# Mutating a nanobody against an ATPase N-terminal domain

The surface this nanobody covered in the models was a patch of strands and neighbouring loops, running into the proline- and leucine-rich end of the target chain. Much of it was hydrophobic, with glutamates, a lysine and exposed backbone offering polar partners. The target was an ATPase F1/V1/A1 complex alpha/beta subunit N-terminal domain-containing protein from an Armatimonadota bacterium.

Target sequence: MVVGKIWRISGPLVIAENMKGAQVYEVVEVGDEALIGEIIGLEGDRAIIQVYEDTGGLTVGEKVVGTGKPLLPY

Starting nanobody (VHH): EVQLVESGGGVVQPGGSLRLSCAASGSTSDVVLTAWYRQAPGKQRELVALIFRSGLIRSADSVKGRFTISRVNAKDTVYLQMNSLRPEDTALYYCYMLILSGGVAFEYWGQGTLVTVSS

Here is the predicted structure of the unmutated complex.
Amino acid sequence: MVVGKIWRISGPLVIAENMKGAQVYEVVEVGDEALIGEIIGLEGDRAIIQVYEDTGGLTVGEKVVGTGKPLLPY
Amino acid sequence: EVQLVESGGGVVQPGGSLRLSCAASGSTSDVVLTAWYRQAPGKQRELVALIFRSGLIRSADSVKGRFTISRVNAKDTVYLQMNSLRPEDTALYYCYMLILSGGVAFEYWGQGTLVTVSS
């Protein structure tokens, strides 16, 4: 289980750091509210995440929890 | 645990309409998306449409403009309205729910409801 934290919030996009072992298309819980997101890119230890809910309540430093599962089953 | 029950399948002529229902038993507060998949004999299962907890919707290109997914939040029931049906829409249609709880993903499938489009 990968656990990182929010490094940057830009509208529906969230960049998380400390995301070693995460995979593209992995579904993640974003923030303390556990908003649904999907990893759409990886840059080193950082993941670029598309969030599918309103990000207005998120702050930098909140946790990001990887699930090891794709958003959509094969 | 969640159980999914699909209904509304049947036999219909080309150009006809059907509405599929997916009813979830139990509490579904942790459901993050619900989707309809279909599988025709001898083919790979494919996504038809999905709806996120937020209400955001995605559909396969092959059904855009013809199929509409919707949800009644208070009843945890998701519908697939299928219009302008074609023989290639013939398939077993499955309801799917993804639940996330504490970083763990739980996937639930229904048993399927058969749609046959034939003259």
């Amino acid at each position: 289980m990968v656990v990182g934290k929010i490094w940057r919030i830009s509208g529906p996009l969230v960049i998380a750091e400390n995301m070693k072992g995460a995979q593209v298309y992995e579904v993640v819980e974003v923030g303390d509210e556990a908003l649904i997101g999907e990893i759409i890119g990886l840059e080193g230890d950082r993941a670029i995440i598309q969030v599918y809910e309103d990000t207005g309540g998120l702050t930098v430093g909140e946790k990001v929890v990887g699930t090891g599962k794709p958003l959509l089953p094969y | 645990e969640v159980q999914l029950v699909e209904s509304g399948g049947g036999v219909v002529q080309p150009g006809g309409s059907l509405r599929l229902s997916c009813a979830a038993s139990g509490s579904t507060s942790d459901v993050v998306l619900t989707a309809w998949y279909r599988q025709a004999p001898g083919k790979q299962r494919e996504l038809v449409a999905l709806i996120f907890r937020s209400g955001l919707i995605r559909s396969a290109d092959s059904v855009k403009g013809r199929f509409t997914i919707s949800r009644v939040n208070a009843k945890d029931t998701v519908y697939l309205q299928m219009n302008s049906l074609r023989p290639e829409d013939t398939a077993l249609y499955y309801c799917y729910m993804l639940i996330l709880s504490g970083g763990v993903a739980f996937e639930y499938w229904g048993q399927g409801t058969l749609v046959t489009v034939s003259s």

All structures and effects were computed, and none was measured experimentally. Each trial was compared with the parent sequence, meaning the best design up to that point. Numbering is sequential along each chain and follows no antibody scheme.

## Trial 1: Arg53Thr

When Arg53Thr was made, predicted binding was far poorer. In CDR2, Arg53 had formed a salt bridge with target Glu53 and a hydrogen bond to the backbone of target Ala34. The variant could not be placed reliably, probably because threonine has neither the charge nor the reach for those interactions.

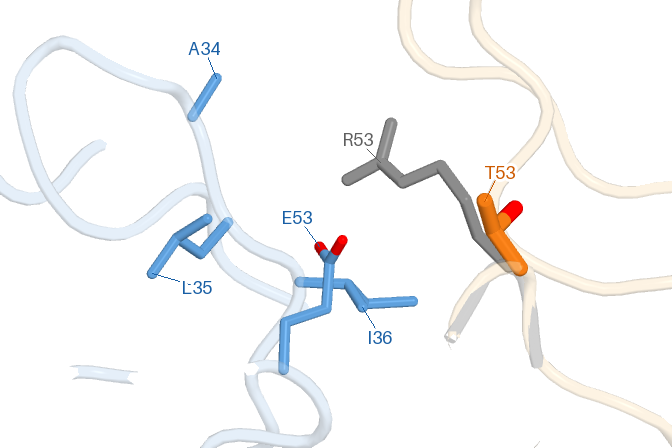
Arg53Thr laid onto the parent pose near target Ala34 and Glu53, with the old side chain gray, the new one orange and target residues blue. Here and below, any dashes link polar atoms that lie close in one sampled model; a bond that most other predictions lack is treated as absent in the text.

## Trial 2: Leu100Ile

In the presence of Leu100Ile, modelled binding appeared enhanced. This CDR3 residue still lay against target Val27 and Glu29, and now reached Thr67 too. Binder Leu33 and Leu98 picked up target Leu72 and Leu71, respectively, while binder Phe52 left target Ile36. Isoleucine's shape may fit these strands better, and the mutation was carried forward.

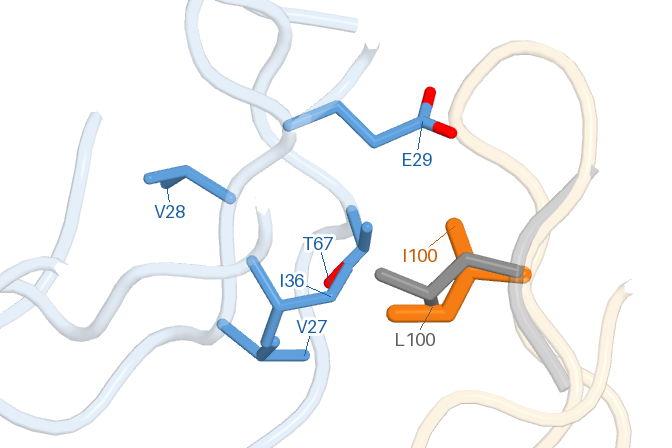
Leu100Ile beside target Val27, Glu29 and Thr67.

## Trial 3: Phe52Leu

Phe52Leu greatly weakened predicted affinity. The CDR2 phenylalanine had spanned target Tyr52 and Leu71, whereas leucine reached only Tyr52. A new contact between binder Leu47 and target Leu72 did not compensate, suggesting that the ring's breadth mattered.

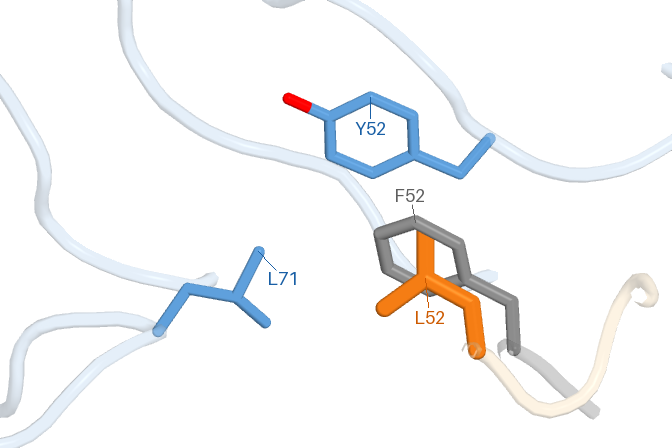
Phe52Leu with target Tyr52 and Leu71.

## Trial 4: Ala105Gly

With Ala105Gly, the computed association deteriorated sharply. Alanine had rested on target Lys69, which glycine only grazed. Elsewhere in CDR3, Ile100 lost target Val27 and Gly103 lost its hydrogen bond to target Glu29, so removing the methyl group may have loosened the whole loop.

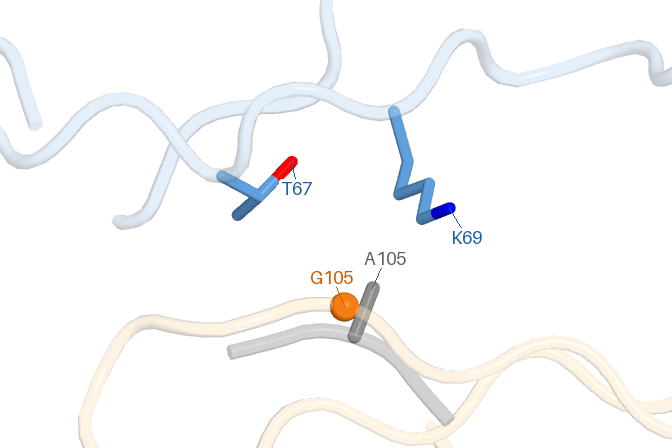
Ala105Gly near target Thr67 and Lys69.

## Trial 5: Leu33Tyr + Gly102Trp

Once Leu33Tyr + Gly102Trp was introduced, binding was expected to be much poorer. In CDR1, Tyr33 added a hydrogen bond to the backbone of target Leu71 but gave up Leu72, while Trp102 in CDR3 merely brushed target Glu29. Despite some gains elsewhere, binder Tyr37 lost its bond to the target Pro73 backbone, and binder Leu50 left target Leu72. This trial could not separate the two mutations.

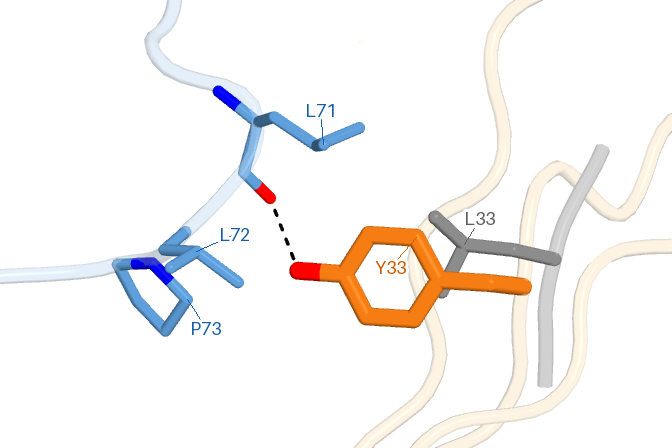
Leu33Tyr beside target Leu71, Leu72 and Pro73.

## Trial 6: Ser54Leu

With Ser54Leu present, predicted binding appeared greatly diminished. The CDR2 serine had hydrogen-bonded to the backbone of target Tyr52 and sat against Glu53. No dependable binding mode emerged for leucine, which lacks the hydroxyl and may be too bulky so near the target's main chain.

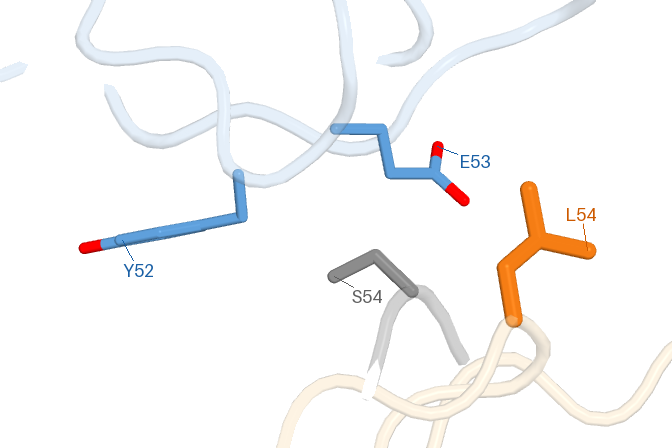
Ser54Leu with target Tyr52 and Glu53.

## Trial 7: Leu33Lys

Leu33Lys severely reduced computed affinity. Leucine had nestled against target Leu71 and Leu72, and with lysine the nanobody's placement became uncertain. Putting a charge against those hydrophobic side chains was the likely cost.

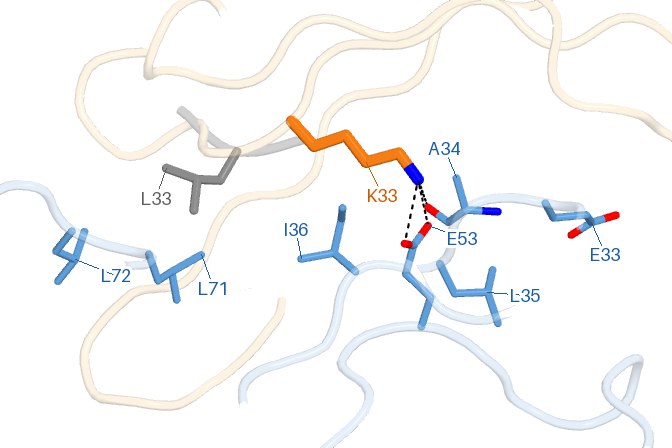
Leu33Lys with target Ile36, Glu53, Leu71 and Leu72.

## Trial 8: Gly103His

With Gly103His, the modelled association seemed to hold. Glycine had bonded to target Glu29 through its backbone; histidine also hydrogen-bonded to Glu29 and added packing against target Met1 and Val65. Binder Arg53 gained target Ile36, but binder Ile100 lost target Val27, perhaps offsetting the gains. The parent sequence stayed as it was.

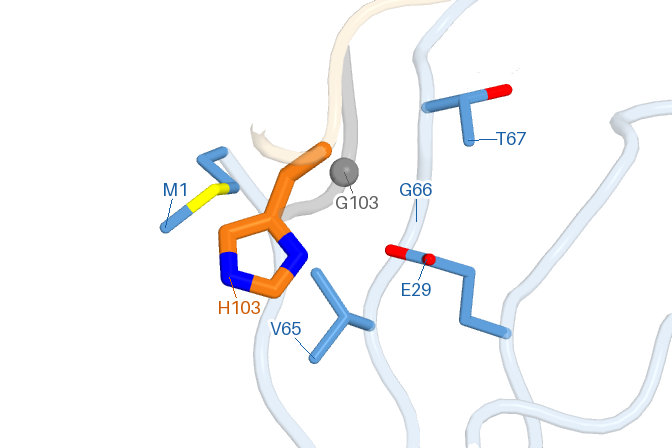
Gly103His near target Met1, Glu29 and Val65.

## Trial 9: Gly103Glu

When Gly103Glu was made, binding was predicted to be far poorer. Glycine's bond to target Glu29 gave way to a complex too uncertain to interpret. Since histidine had fitted here, repulsion from Glu29 seemed a likelier cause than size.

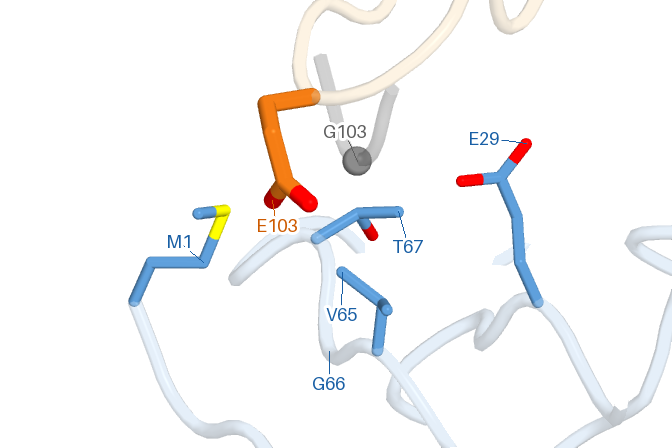
Gly103Glu laid onto the parent pose near target Met1, Glu29 and Val65.

## Trial 10: Arg53Lys

In the presence of Arg53Lys, computed binding fell steeply. Lysine kept the positive charge, yet gave no trustworthy pose. Engaging target Glu53 and the Ala34 backbone together may take arginine's longer reach and branched set of hydrogen-bond donors.

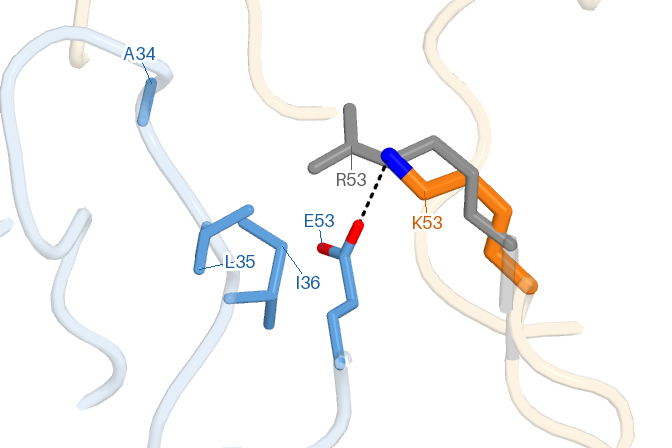
Arg53Lys with target Ala34, Ile36 and Glu53.

## Trial 11: Val32Tyr

Val32Tyr weakened predicted affinity by a wide margin. The CDR1 valine had leaned on target Ile36, and the variant found no convincing position. There may be too little room there for an aromatic ring.

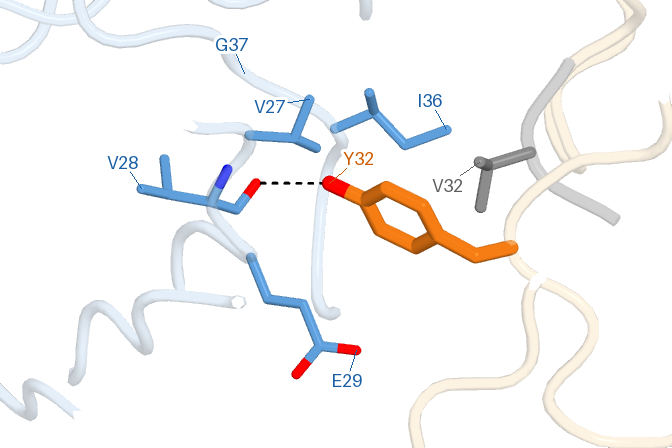
Val32Tyr near target Val27, Glu29 and Ile36.

## Trial 12: Arg53Tyr + Leu98Val

With Arg53Tyr + Leu98Val, the modelled association deteriorated badly. The pair removed the salt-bridge partner of target Glu53 and shortened a CDR3 side chain that had touched target Leu71. The complex was poorly defined, and either mutation could have contributed.

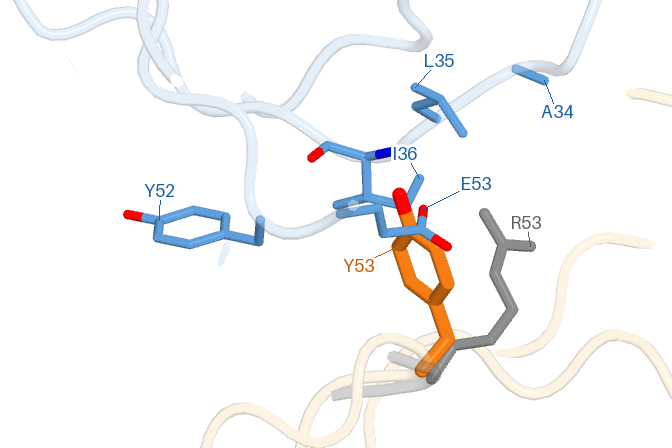
Arg53Tyr laid onto the parent pose near target Ala34, Tyr52 and Glu53.

## Trial 13: Tyr96Arg

When Tyr96Arg was made, expected binding was comparable. Arginine preserved this CDR3 position's packing against target Pro73 and added a hydrogen bond to the target Leu71 backbone. However, binder Tyr37 and Trp109 no longer packed against Pro73, and binder Leu98 left Leu71. The trade looked about even, and the mutation was not kept.

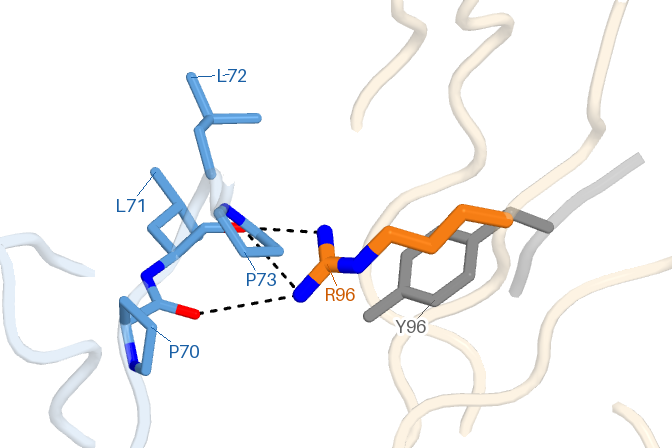
Tyr96Arg beside target Leu71 and Pro73.

## Trial 14: Tyr96Val + Gly103Val

In the presence of Tyr96Val + Gly103Val, predicted binding appeared much diminished. The original residues had engaged target Pro73 and Glu29, respectively, but the variant could not be docked with confidence. Valine might be too short at 96 or might strain the loop at 103; neither was tested alone.

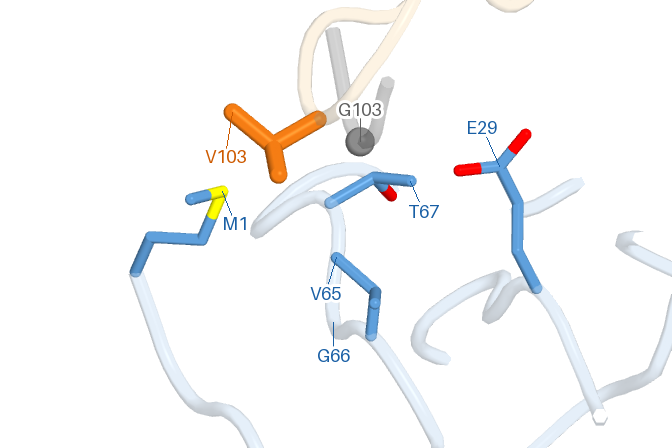
Gly103Val laid onto the parent pose near target Met1, Glu29 and Val65.

## Trial 15: Glu107Tyr

Glu107Tyr improved predicted affinity. The CDR3 glutamate had scarcely reached target Pro73, whereas tyrosine lay across target Lys69, Pro70 and Pro73 and hydrogen-bonded to the Pro70 backbone. Binder Tyr96 also gained a bond to the target Leu71 backbone, and framework Leu47 met target Leu72. Aromatic rings sit well on prolines and on lysine's aliphatic stem, which plausibly explained the gain. Tyr107 joined Ile100 in the parent sequence.

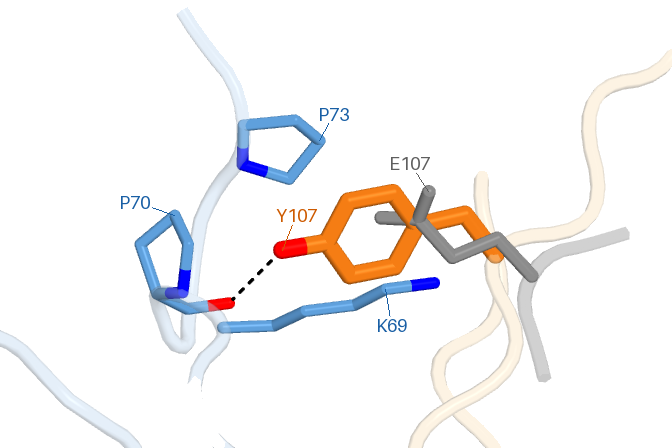
Glu107Tyr with target Lys69, Pro70 and Pro73.

## Trial 16: Arg53Asn

With Arg53Asn, the computed association became far weaker. Arginine had engaged target Ala34, Ile36 and Glu53, while asparagine made no persistent contact. It was presumably too short, besides being uncharged.

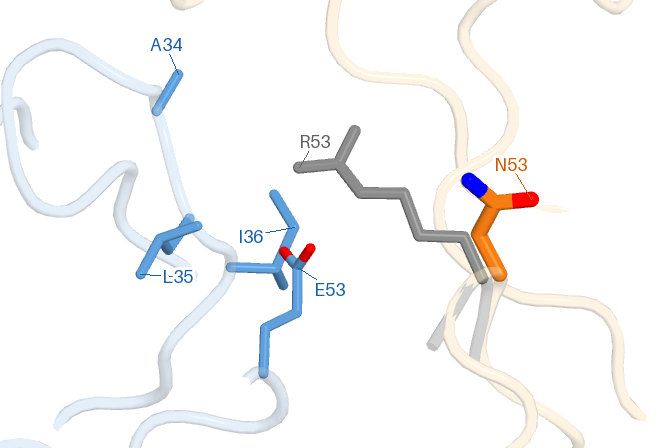
Arg53Asn near target Ala34, Ile36 and Glu53.

## Trial 17: Tyr96Met + Gly103His

Once Tyr96Met + Gly103His was introduced, binding was predicted to be better. Methionine stayed against target Pro73 but gave up tyrosine's bond to the target Leu71 backbone. Histidine again reached target Met1 and Val65 and bonded to Glu29. It had been neutral alone in an earlier parent sequence, and methionine was never tried alone, so neither could take the credit. Both were carried forward.

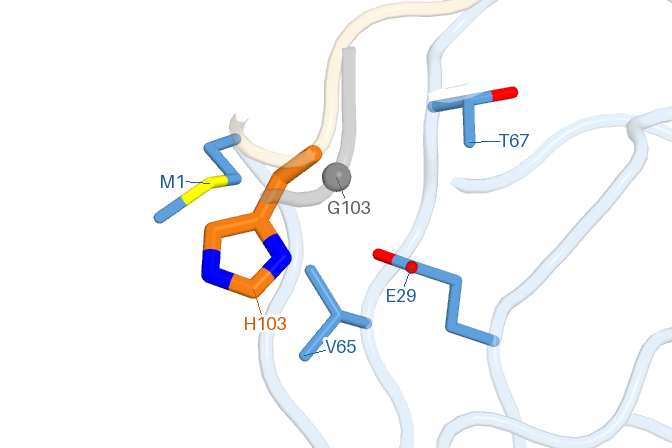
Gly103His beside target Met1, Glu29 and Val65.

## Trial 18: Leu33Tyr

In the presence of Leu33Tyr, modelled binding appeared essentially unaffected. Tyrosine retained target Leu71, bonded to its backbone and reached Leu72. Against that, binder Leu50, Ser54 and Leu98 lost packing with target Leu72, Glu53 and Leu71, respectively. The mutation was not kept. Its neutrality pointed to Gly102Trp, or the combination, as the trouble in trial 5, although the parent sequence had since changed.

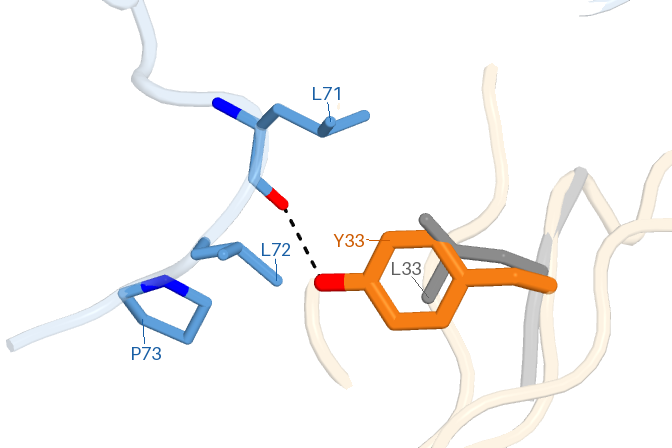
Leu33Tyr with target Leu71, Leu72 and Pro73.

## Trial 19: Ile100Thr

Ile100Thr weakened predicted affinity. Isoleucine had covered target Val27, Glu29 and Thr67, but threonine only skimmed the last two, and binder Tyr37 lost its bond to the target Pro73 backbone. Threonine shares isoleucine's branching, so hydrophobic bulk probably mattered as well as shape.

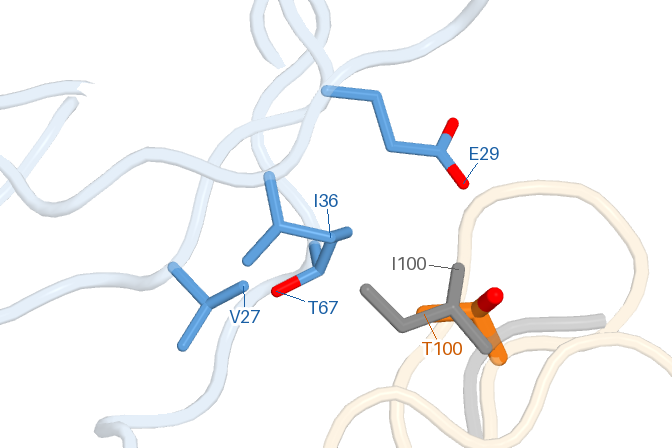
Ile100Thr near target Val27, Glu29 and Thr67.

## Tyr96Met + Leu100Ile + Gly103His + Glu107Tyr

The best design came from trial 17 and carried these four mutations, all in CDR3. It was predicted to bind far better than the starting nanobody, with a confidently modelled interface.

Final sequence: EVQLVESGGGVVQPGGSLRLSCAASGSTSDVVLTAWYRQAPGKQRELVALIFRSGLIRSADSVKGRFTISRVNAKDTVYLQMNSLRPEDTALYYCMMLIISGHVAFYYWGQGTLVTVSS

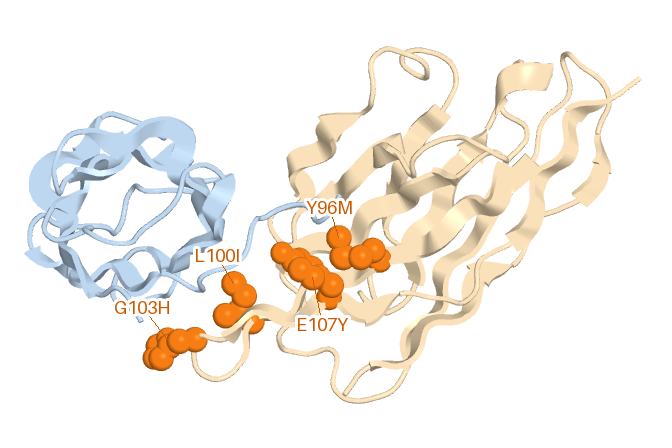
The whole final complex, with the target pale blue, the binder pale orange and the side chains that differ from the start as orange spheres.

## What this target wants from a binder

In CDR2, the predictions favored arginine at 53 for target Glu53 and the Ala34 backbone, a small hydrogen-bonding serine at 54, and phenylalanine at 52 across target Tyr52 and Leu71. In CDR1, they favored compact valine at 32 and accepted leucine or tyrosine at 33.

In CDR3, they favored isoleucine at 100 over target Val27, alanine at 105 against target Lys69, and tyrosine at 107 along target Pro70 and Pro73. Methionine at 96 and histidine at 103 were favored as a pair. Framework Tyr37, Leu47 and Trp109 completed the contact with target Leu72 and Pro73, though they were never varied.

The predictions argued against replacing binder Arg53, even with lysine, against shrinking positions 52, 100 or 105, and against adding bulk at 32 or 54. They also disfavored lysine at 33, next to the target's leucines, and an acid at 103, facing target Glu29.